# Reading the interface of a minibinder against an archaeal uL10-like protein

The starting design was a largely helical minibinder of 75 residues, set against an archaeal large ribosomal subunit protein uL10-like insertion domain-containing protein.

Target sequence, possibly one domain of the protein: MLTLEQKKKFVEEHIKLIDSYKLIGIVPLSGIPDRLLQSSRNNMRSEVKFITGKKSLLVRVLEGSKNGKELAKMLDGTTAILLSNSNPFEIYNRFASSSIKLAAKPNQIAPADIEIKGGETTLQPGQAVTELKSAGIDVKIDKGKVVISKDKVIVPKGGAISLAVAKALHTLDIMPFKASIEPSLMLSGGLRYTKDVFSINAESVSKDIAKAFSSALAISYKGKMVNRYTIERFIANAYNEAMALGVEGKVPDTGIMEKLVEMASLHAKALDGNVKE

Starting binder: SEEELDEEFEEELREELKRLMYDYENGELTKDEVYRYIENNEDFVKLLSKFGFEFIDEDDVEEFLVLLRFILIFQ

Co-folded model of the target and the binder:
Amino acid sequence: MLTLEQKKKFVEEHIKLIDSYKLIGIVPLSGIPDRLLQSSRNNMRSEVKFITGKKSLLVRVLEGSKNGKELAKMLDGTTAILLSNSNPFEIYNRFASSSIKLAAKPNQIAPADIEIKGGETTLQPGQAVTELKSAGIDVKIDKGKVVISKDKVIVPKGGAISLAVAKALHTLDIMPFKASIEPSLMLSGGLRYTKDVFSINAESVSKDIAKAFSSALAISYKGKMVNRYTIERFIANAYNEAMALGVEGKVPDTGIMEKLVEMASLHAKALDGNVKE
Amino acid sequence: SEEELDEEFEEELREELKRLMYDYENGELTKDEVYRYIENNEDFVKLLSKFGFEFIDEDDVEEFLVLLRFILIFQ
């Protein structure tokens, strides 16, 4: 239904829109459960804007923009363009806090040890007992209630989840998988933020940030190795060490995270300039 | 006001689209039937065109439905 002139107008309007925001990113849309979309909407609809459309139109919009050109060749599958004036860590944290738990399916690989806690359940005796025993869970019936006799790691990290174990986990209402919407790439302030930058979780960062920050400032880049992996590891270590200075038990401020990434990028840029000669 | 009436009409269209998606997910409609119902309705086409949807050339019905779900639930 769109004419060439309508397509041109769409592209021109969205180029202006993209360049009016501090942050631009891409978000894969395939395979997202409805519950995850709704949870994410409730948390962040007022803080983000999405541009949707046919991939060819989105590529043209990105190629024409000042801030989004780099993203045009990174569109893969069904994606949306993400715009915001919030910093990248705040956006990532909003998506991460909207995560949902997912049930196990047969043949999935356990992301961590899946442990069954001993104790009373709300289950009625019957088929539930048979399912739990088939999965290797020690159960007994005590006063008409199904009781798990002891704690057990039913699937170790990296182990395949059998059909019997998947059924037992479902019966126990245990959802060992976690899903969130993850931007595949975000650009803000001339800096590139990939999922590797965001793999630093707030809990680990709060424990070590002050220590890492102190060490990173004093030592810096001794090997003068300048690459994407080195920068991201430096940010993680510096942030982990810096958190020890005074923020015990607190979630790190997203503004501090953005500043640390800016500092690390400036150090890498200075090192890169010295090497290029 | 005129903007309030337009908002009510847009909400009615969204609810109809949600019903179409529900019928698709339950197997009452095929993906091609949903696509054609939407393609043949000028009001739906007008609503969705502002989200960059195209209905004529080189459409992937699967991609269309993924984008439609996102718009109806998130936006």
């Amino acid at each position: 239904m769109l004419t060439l002139e309508q397509k041109k107008k769409f592209v021109e309007e969205h180029i202006k829109l993209i360049d009016s925001y501090k942050l631009i990113g891409i978000v894969p849309l395939s395979g997202i459960p409805d519950r995850l979309l709704q949870s994410s909407r409730n948390n962040m609809r007022s803080e983000v804007k999405f541009i949707t459309g046919k991939k060819s139109l989105l590529v043209r919009v990105l190629e024409g923009s000042k801030n989004g050109k780099e993203l045009a060749k990174m569109l893969d599958g069904t994606t949306a363009i993400l715009l915001s004036n919030s910093n990248p860590f705040e956006i990532y944290n909003r998506f991460a806090s909207s995560s949902i738990k997912l049930a196990a399916k047969p043949n999935q690989i356990a992301p961590a040890d899946i442990e069954i806690k001993g104790g009373e359940t709300t289950l009625q005796p019957g088929q539930a007992v048979t399912e739990l025993k088939s999965a290797g869970i020690d159960v007994k019936i005590d006063k008409g209630k199904v009781v798990i006799s002891k704690d057990k790691v039913i699937v170790p990290k990296g182990g395949a989840i059998s059909l019997a174990v998947a059924k037992a986990l479902h019966t126990l209402d245990i959802m060992p998988f976690k899903a969130s919407i993850e931007p595949s790439l975000m650009l803000s302030g001339g800096l590139r933020y990939t999922k590797d930058v965001f793999s630093i979780n707030a809990e680990s960062v709060s424990k070590d940030i002050a220590k890492a920050f102190s060490s990173a400032l004093a030592i810096s880049y001794k090997g003068k190795m300048v690459n994407r992996y080195t920068i991201e590891r430096f940010i993680a270590n510096a942030y982990n060490e810096a958190m020890a200075l005074g923020v015990e038990g607190k979630v790190p401020d997203t503004g501090i995270m953005e500043k640390l990434v800016e500092m690390a990028s400036l150090h890498a840029k200075a090192l890169d300039g010295n090497v290029k000669e | 006001s005129e903007e309030e009436l337009d908002e009510e009409f847009e909400e009615e269209l969204r609810e109809e689209l949600k019903r179409l998606m529900y019928d698709y997910e339950n197997g009452e409609l095929t993906k091609d039937e949903v696509y054609r119902y939407i393609e043949n309705n000028e009001d739906f086409v007008k609503l969705l065109s502002k989200f960059g949807f195209e209905f004529i050339d080189e459409d992937d019905v699967e991609e269309f439905l993924v984008l439609l779900r996102f718009i109806l639930i998130f936006q």

All structures and binding changes described here were predicted by computation rather than measured.

The binder's fourth helix lay along a mostly nonpolar patch, with its F70 against target L29, L37, F50 and T52, and its F74 among target S40, R41, V48 and F50. Nearby, the backbone of binder F51 and G52 hydrogen-bonded to the target loop from T52 to K54, while binder E54 formed salt bridges with target K7 and K54.

Each step was built on and compared with the reference, the best design up to that point.

## Step 1: L67Y and R69N

Following L67Y and R69N in the fourth helix, the complex showed improved predicted binding. Binder L67 had contacted only target T78. Tyrosine also reached target L29, T52 and T79, and hydrogen-bonded to the T79 backbone. At binder position 69, a salt bridge with target D34 became a hydrogen bond.

Tyrosine's reach and hydroxyl plausibly suited this threonine-rich surface, although neither replacement was tested alone. Both were carried forward.

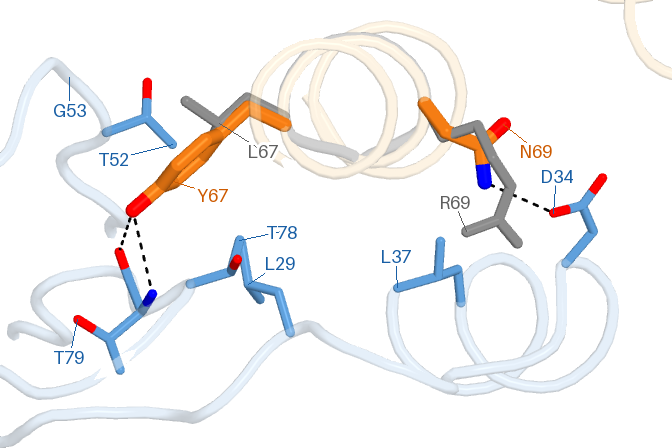
L67Y and R69N near target L29, D34, T52, T78 and T79, with old side chains gray, new ones orange and target residues blue. Only one of the repeated predictions is pictured each time, with dashes for its possible hydrogen bonds; the description keeps to bonds found in a majority of the models.

## Step 2: S49P

After S49P in the third helix, the binder was predicted to bind more loosely. Proline rested against target L2 as serine had, but the neighboring backbone pairing shifted: binder F51 bonded to target K54 instead of G53, and binder G52 lost its bond to K54. Proline restricts the backbone and lacks an amide hydrogen, so it may have distorted this helix. Serine stayed.

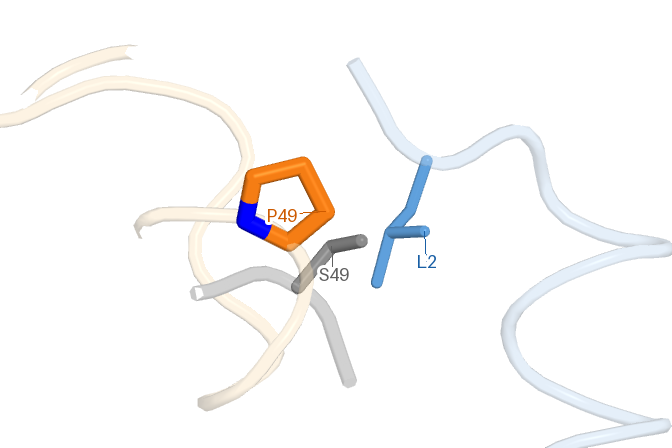
S49P beside target L2.

## Step 3: F55I and F74D

With F55I and F74D in place, the modelled binder appeared to fall far short of the reference. It could not be placed reliably on the target, leaving no new contacts to interpret.

Binder F55, in a loop, had only grazed target M1, whereas binder F74 had nestled among target S40, R41, R45, V48 and F50. Putting a charge into that partly nonpolar site seemed the likelier cause, though the pair left this unproven. Both replacements were dropped.

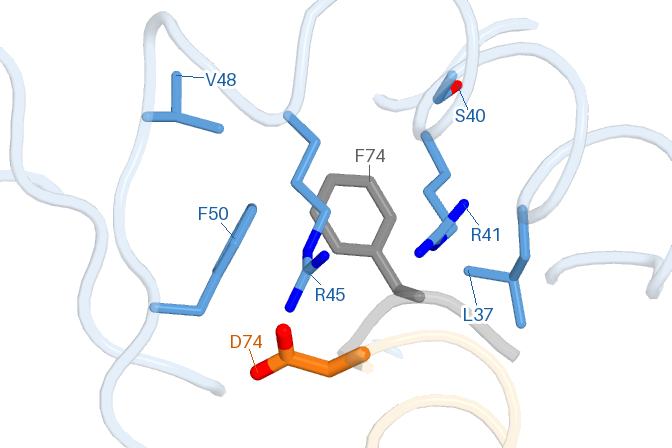
F74D, with the variant laid onto the earlier pose, near target S40, R41, R45, V48 and F50.

## Step 4: F74T

When F74T was introduced, what we saw was much looser predicted binding. Threonine gave up the ring's contacts and met only target M44. Elsewhere, the backbone bond from binder F51 to target G53 disappeared, and binder R14 approached the likewise positive target R41. Since even an uncharged replacement fared poorly, the site probably needed bulk. Phenylalanine stayed.

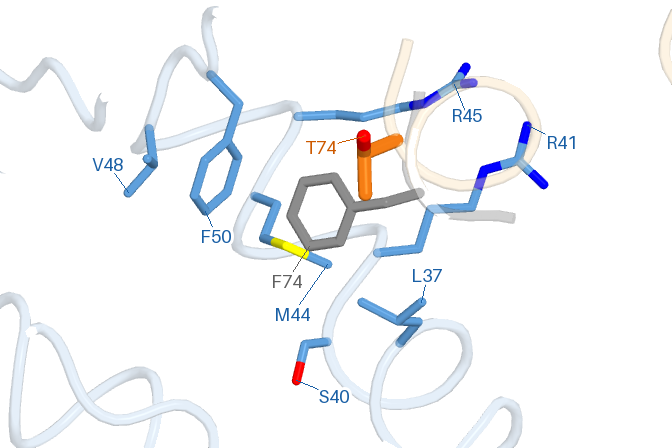
F74T among target S40, R41, M44, R45, V48 and F50.

## Step 5: S49A

Following S49A, the complex showed essentially unchanged predicted binding. Serine had leaned on target L2, while alanine only brushed target L2 and F10. The hydroxyl therefore seemed dispensable, consistent with proline's penalty arising in the backbone. The reference kept serine.

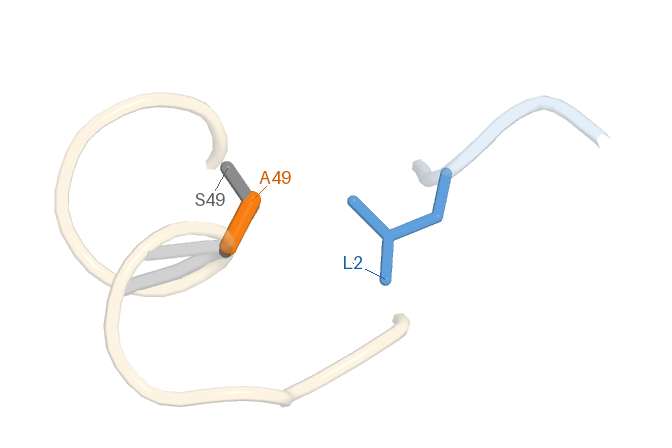
S49A beside target L2.

## Step 6: E54D

After E54D in the loop beyond the third helix, the binder was expected to bind tighter. In the reference, glutamate had touched target L2, K7 and K54 but formed a salt bridge only with K7. Aspartate bridged to both lysines, and the backbone of binder D57 gained a hydrogen bond to target K54.

Glutamate had reached both lysines in the starting design, so the advantage may have come from how the shorter side chain seated the loop. E54D was carried forward.

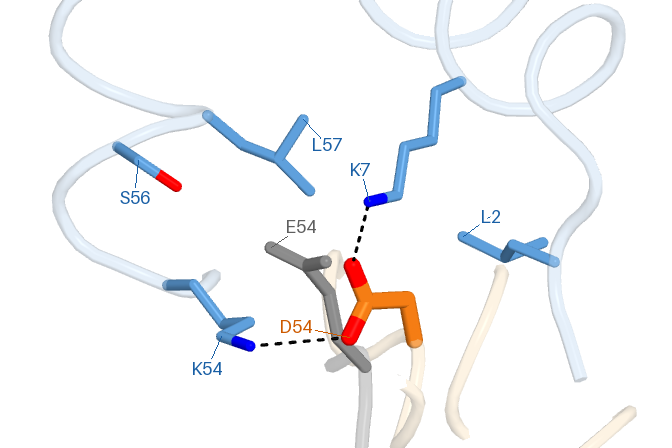
E54D near target L2, K7 and K54.

## Step 7: I71L and Q75T

With I71L and Q75T in place, the binder was predicted to underperform the reference by a wide margin. Binder position 71, in the fourth helix, lost a faint contact with target T52, while terminal position 75 kept its backbone bond to target R45.

Farther away, binder F51 lost its bond to target G53, and binder D57 and D59 lost their hydrogen bond and salt bridge, respectively, with target K54. This suggested a shift in seating, attributable to neither replacement alone. Both were discarded.

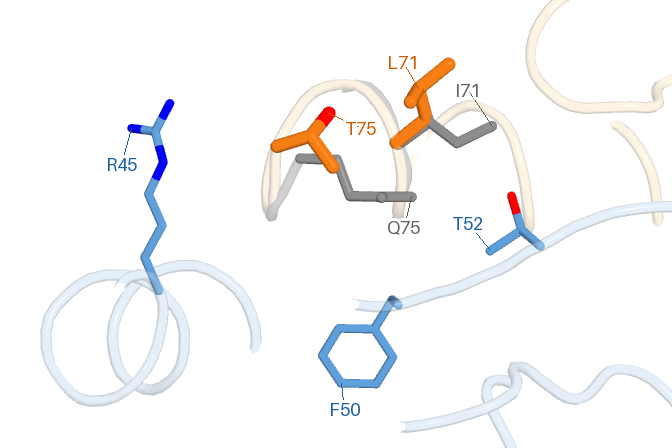
Q75T and I71L near target R45, F50 and T52.

## Step 8: E2F

Introducing E2F near the binder's amino terminus gave much looser computed binding. Neither side chain made a lasting contact with the target. Binder D54 lost its salt bridge to target K54 and binder F51 its bond to target T52, although new hydrogen bonds formed to target L2 and F50. The contacts did not readily explain so large a drop. Glutamate stayed.

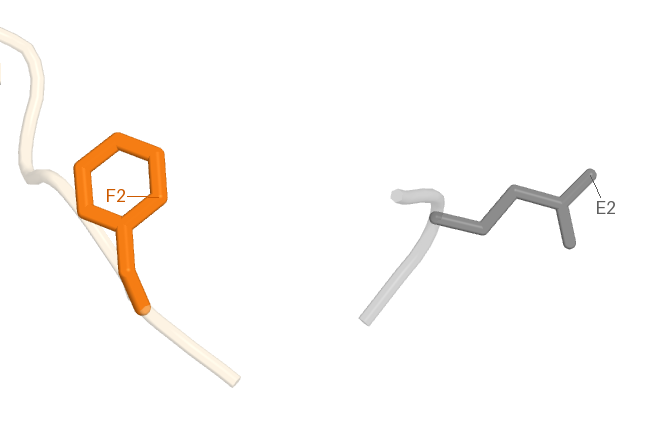
E2F, with the old binder laid onto the new pose and no target residue close enough to draw.

## Step 9: F53I, D54Y and F55H

Following F53I, D54Y and F55H in the binder's loop, the complex showed impaired predicted binding. Binder position 53 lost contact with target G53, and binder H55 only skimmed target M1 and K54. Binder Y54 lay against target L2, K7, K54 and L57 but could not replace aspartate's salt bridges. Binder D57 and D59 also let go of target K54.

Charge may have mattered more than bulk beside these lysines, though the effects could not be separated. None of the replacements was kept.

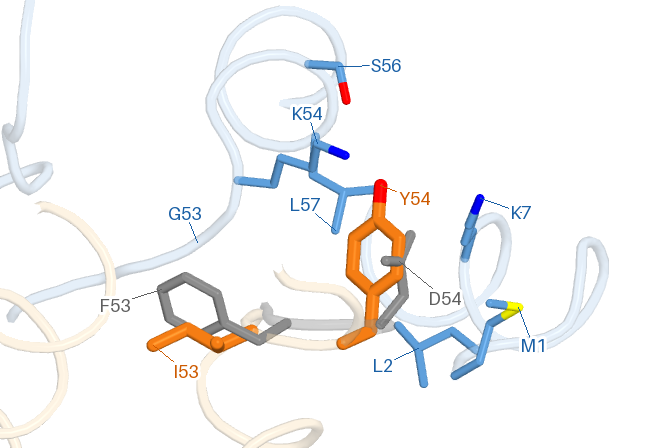
D54Y and F53I near target L2, K7, G53, K54 and L57.

## Step 10: F51Q, D54E and F74Y

After F51Q, D54E and F74Y, the binder was predicted to bind far more loosely. Binder position 51, in the third helix, lost its backbone bonds to target T52 and G53. Binder E54 still paired with target K7 and K54, but binder D57 and D59 disengaged from that K54. Binder Y74 retained target S40, R41 and F50 while losing R45 and V48.

D54E reversed an earlier gain, but any of these replacements could have contributed. All were dropped.

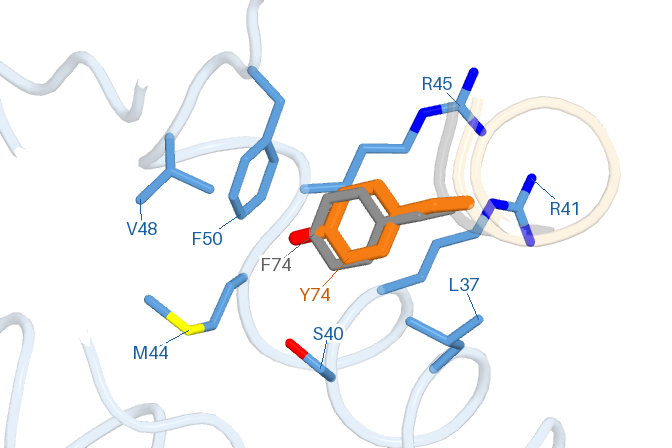
F74Y among target S40, R41, R45, V48 and F50.

## Step 11: S49G

With S49G in place, the modelled binder appeared to match the reference. Like alanine, glycine traded serine's contact with target L2 for glancing ones with target L2 and F10. This again suggested that the side chain contributed little. The reference was unchanged.

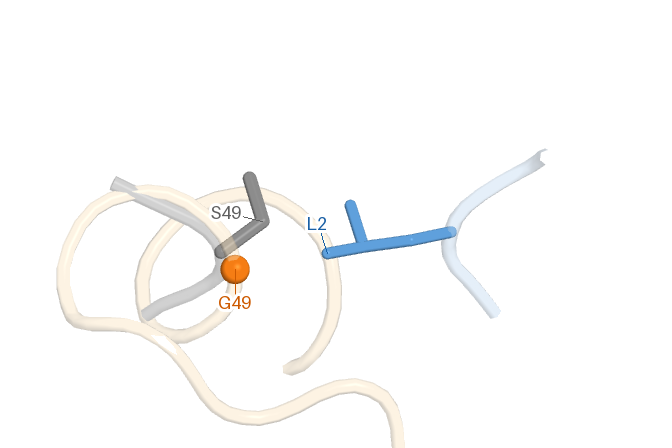
S49G beside target L2.

## Step 12: K50L, D59N and F74Y

When K50L, D59N and F74Y were introduced, we saw much looser predicted binding. Binder position 50, in the third helix, remained peripheral, grazing target L2 and F10 instead of F10 and H14. In the binder's loop, neutral N59 lost the salt bridge to target K54. Binder Y74 again lost target R45 and V48, and the backbone bonding of binder F51 moved from target T52 and G53 to K54.

Both variants carrying F74Y thus fared badly, hinting that the hydroxyl fitted poorly, but it was never tested alone. Nothing was carried forward.

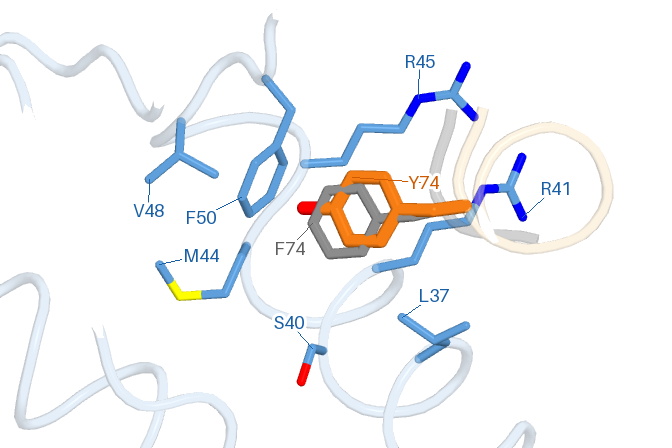
F74Y near target L37, S40, R41, R45, V48 and F50.

## Step 13: E15A

Following E15A in the first helix, the complex showed about the same computed binding. Neither residue had a persistent target contact, which probably explained the tolerance. The reference kept glutamate.

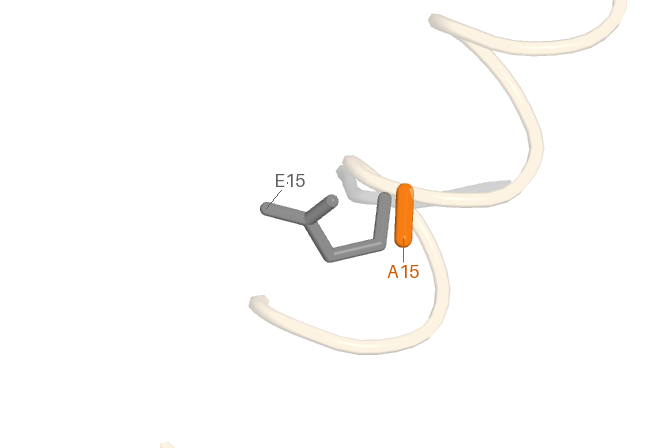
E15A, with no target residue close enough to draw.

## Step 14: E25K, F74W and Q75F

After E25K, F74W and Q75F, the binder was predicted to bind tighter. Binder E25, in the first helix, had sat near the similarly negative target D34, and lysine turned that pairing into a salt bridge. Binder W74 lay against target S40, R41, V48 and F50, keeping the backbone bond to R41 but losing contact with R45. Binder F75 preserved the backbone bond to target R45 and added contact with target F50.

Charge matching and aromatic packing were both plausible contributors, with their shares unknown. All three replacements were kept.

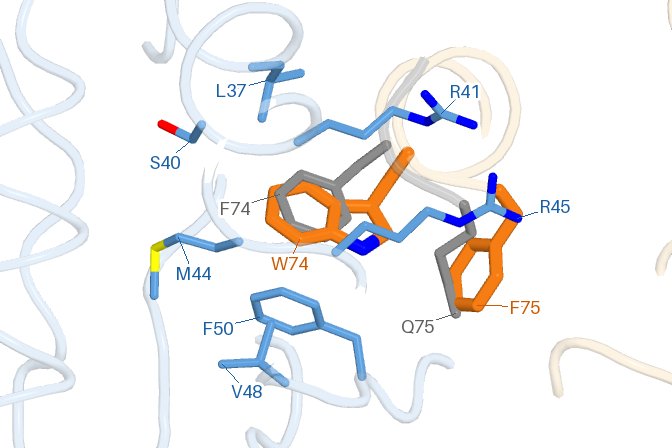
F74W and Q75F near target S40, R41, R45, V48 and F50.

## The resulting design

The best design combined E25K, E54D, L67Y, R69N, F74W and Q75F. Its interface was modelled with confidence, and its predicted binding was far better than the starting design's.

Final binder: SEEELDEEFEEELREELKRLMYDYKNGELTKDEVYRYIENNEDFVKLLSKFGFDFIDEDDVEEFLVYLNFILIWF

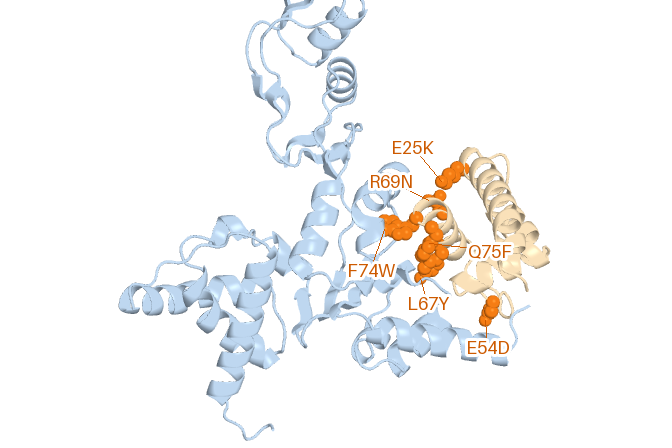
The whole final complex, with the target pale blue, the binder pale orange and side chains that differ from the start as orange spheres.

## What this target wants from a binder

The predictions favored a fourth helix that covered the target's nonpolar patch with V66, F70, I73 and a large aromatic, phenylalanine or tryptophan, at position 74. Binder Y67, N69, F75 and K25 were favored within combinations, with N69 and K25 supplying partners for target D34.

They also favored an acidic binder loop, with aspartate at 54 facing target K7 and K54, and binder D59 supporting that K54. The best design preserved the backbone bonds from binder F51, G52 and D57 to the target's T52–K54 loop, and small residues were tolerated at binder position 49.

The predictions argued against proline at binder position 49, threonine at 74 and phenylalanine at 2, even though the last lay outside the interface. Less certainly, because they came in combinations, they disfavored aspartate or tyrosine at 74, removal of the charge at 54 or 59, and I71L together with Q75T.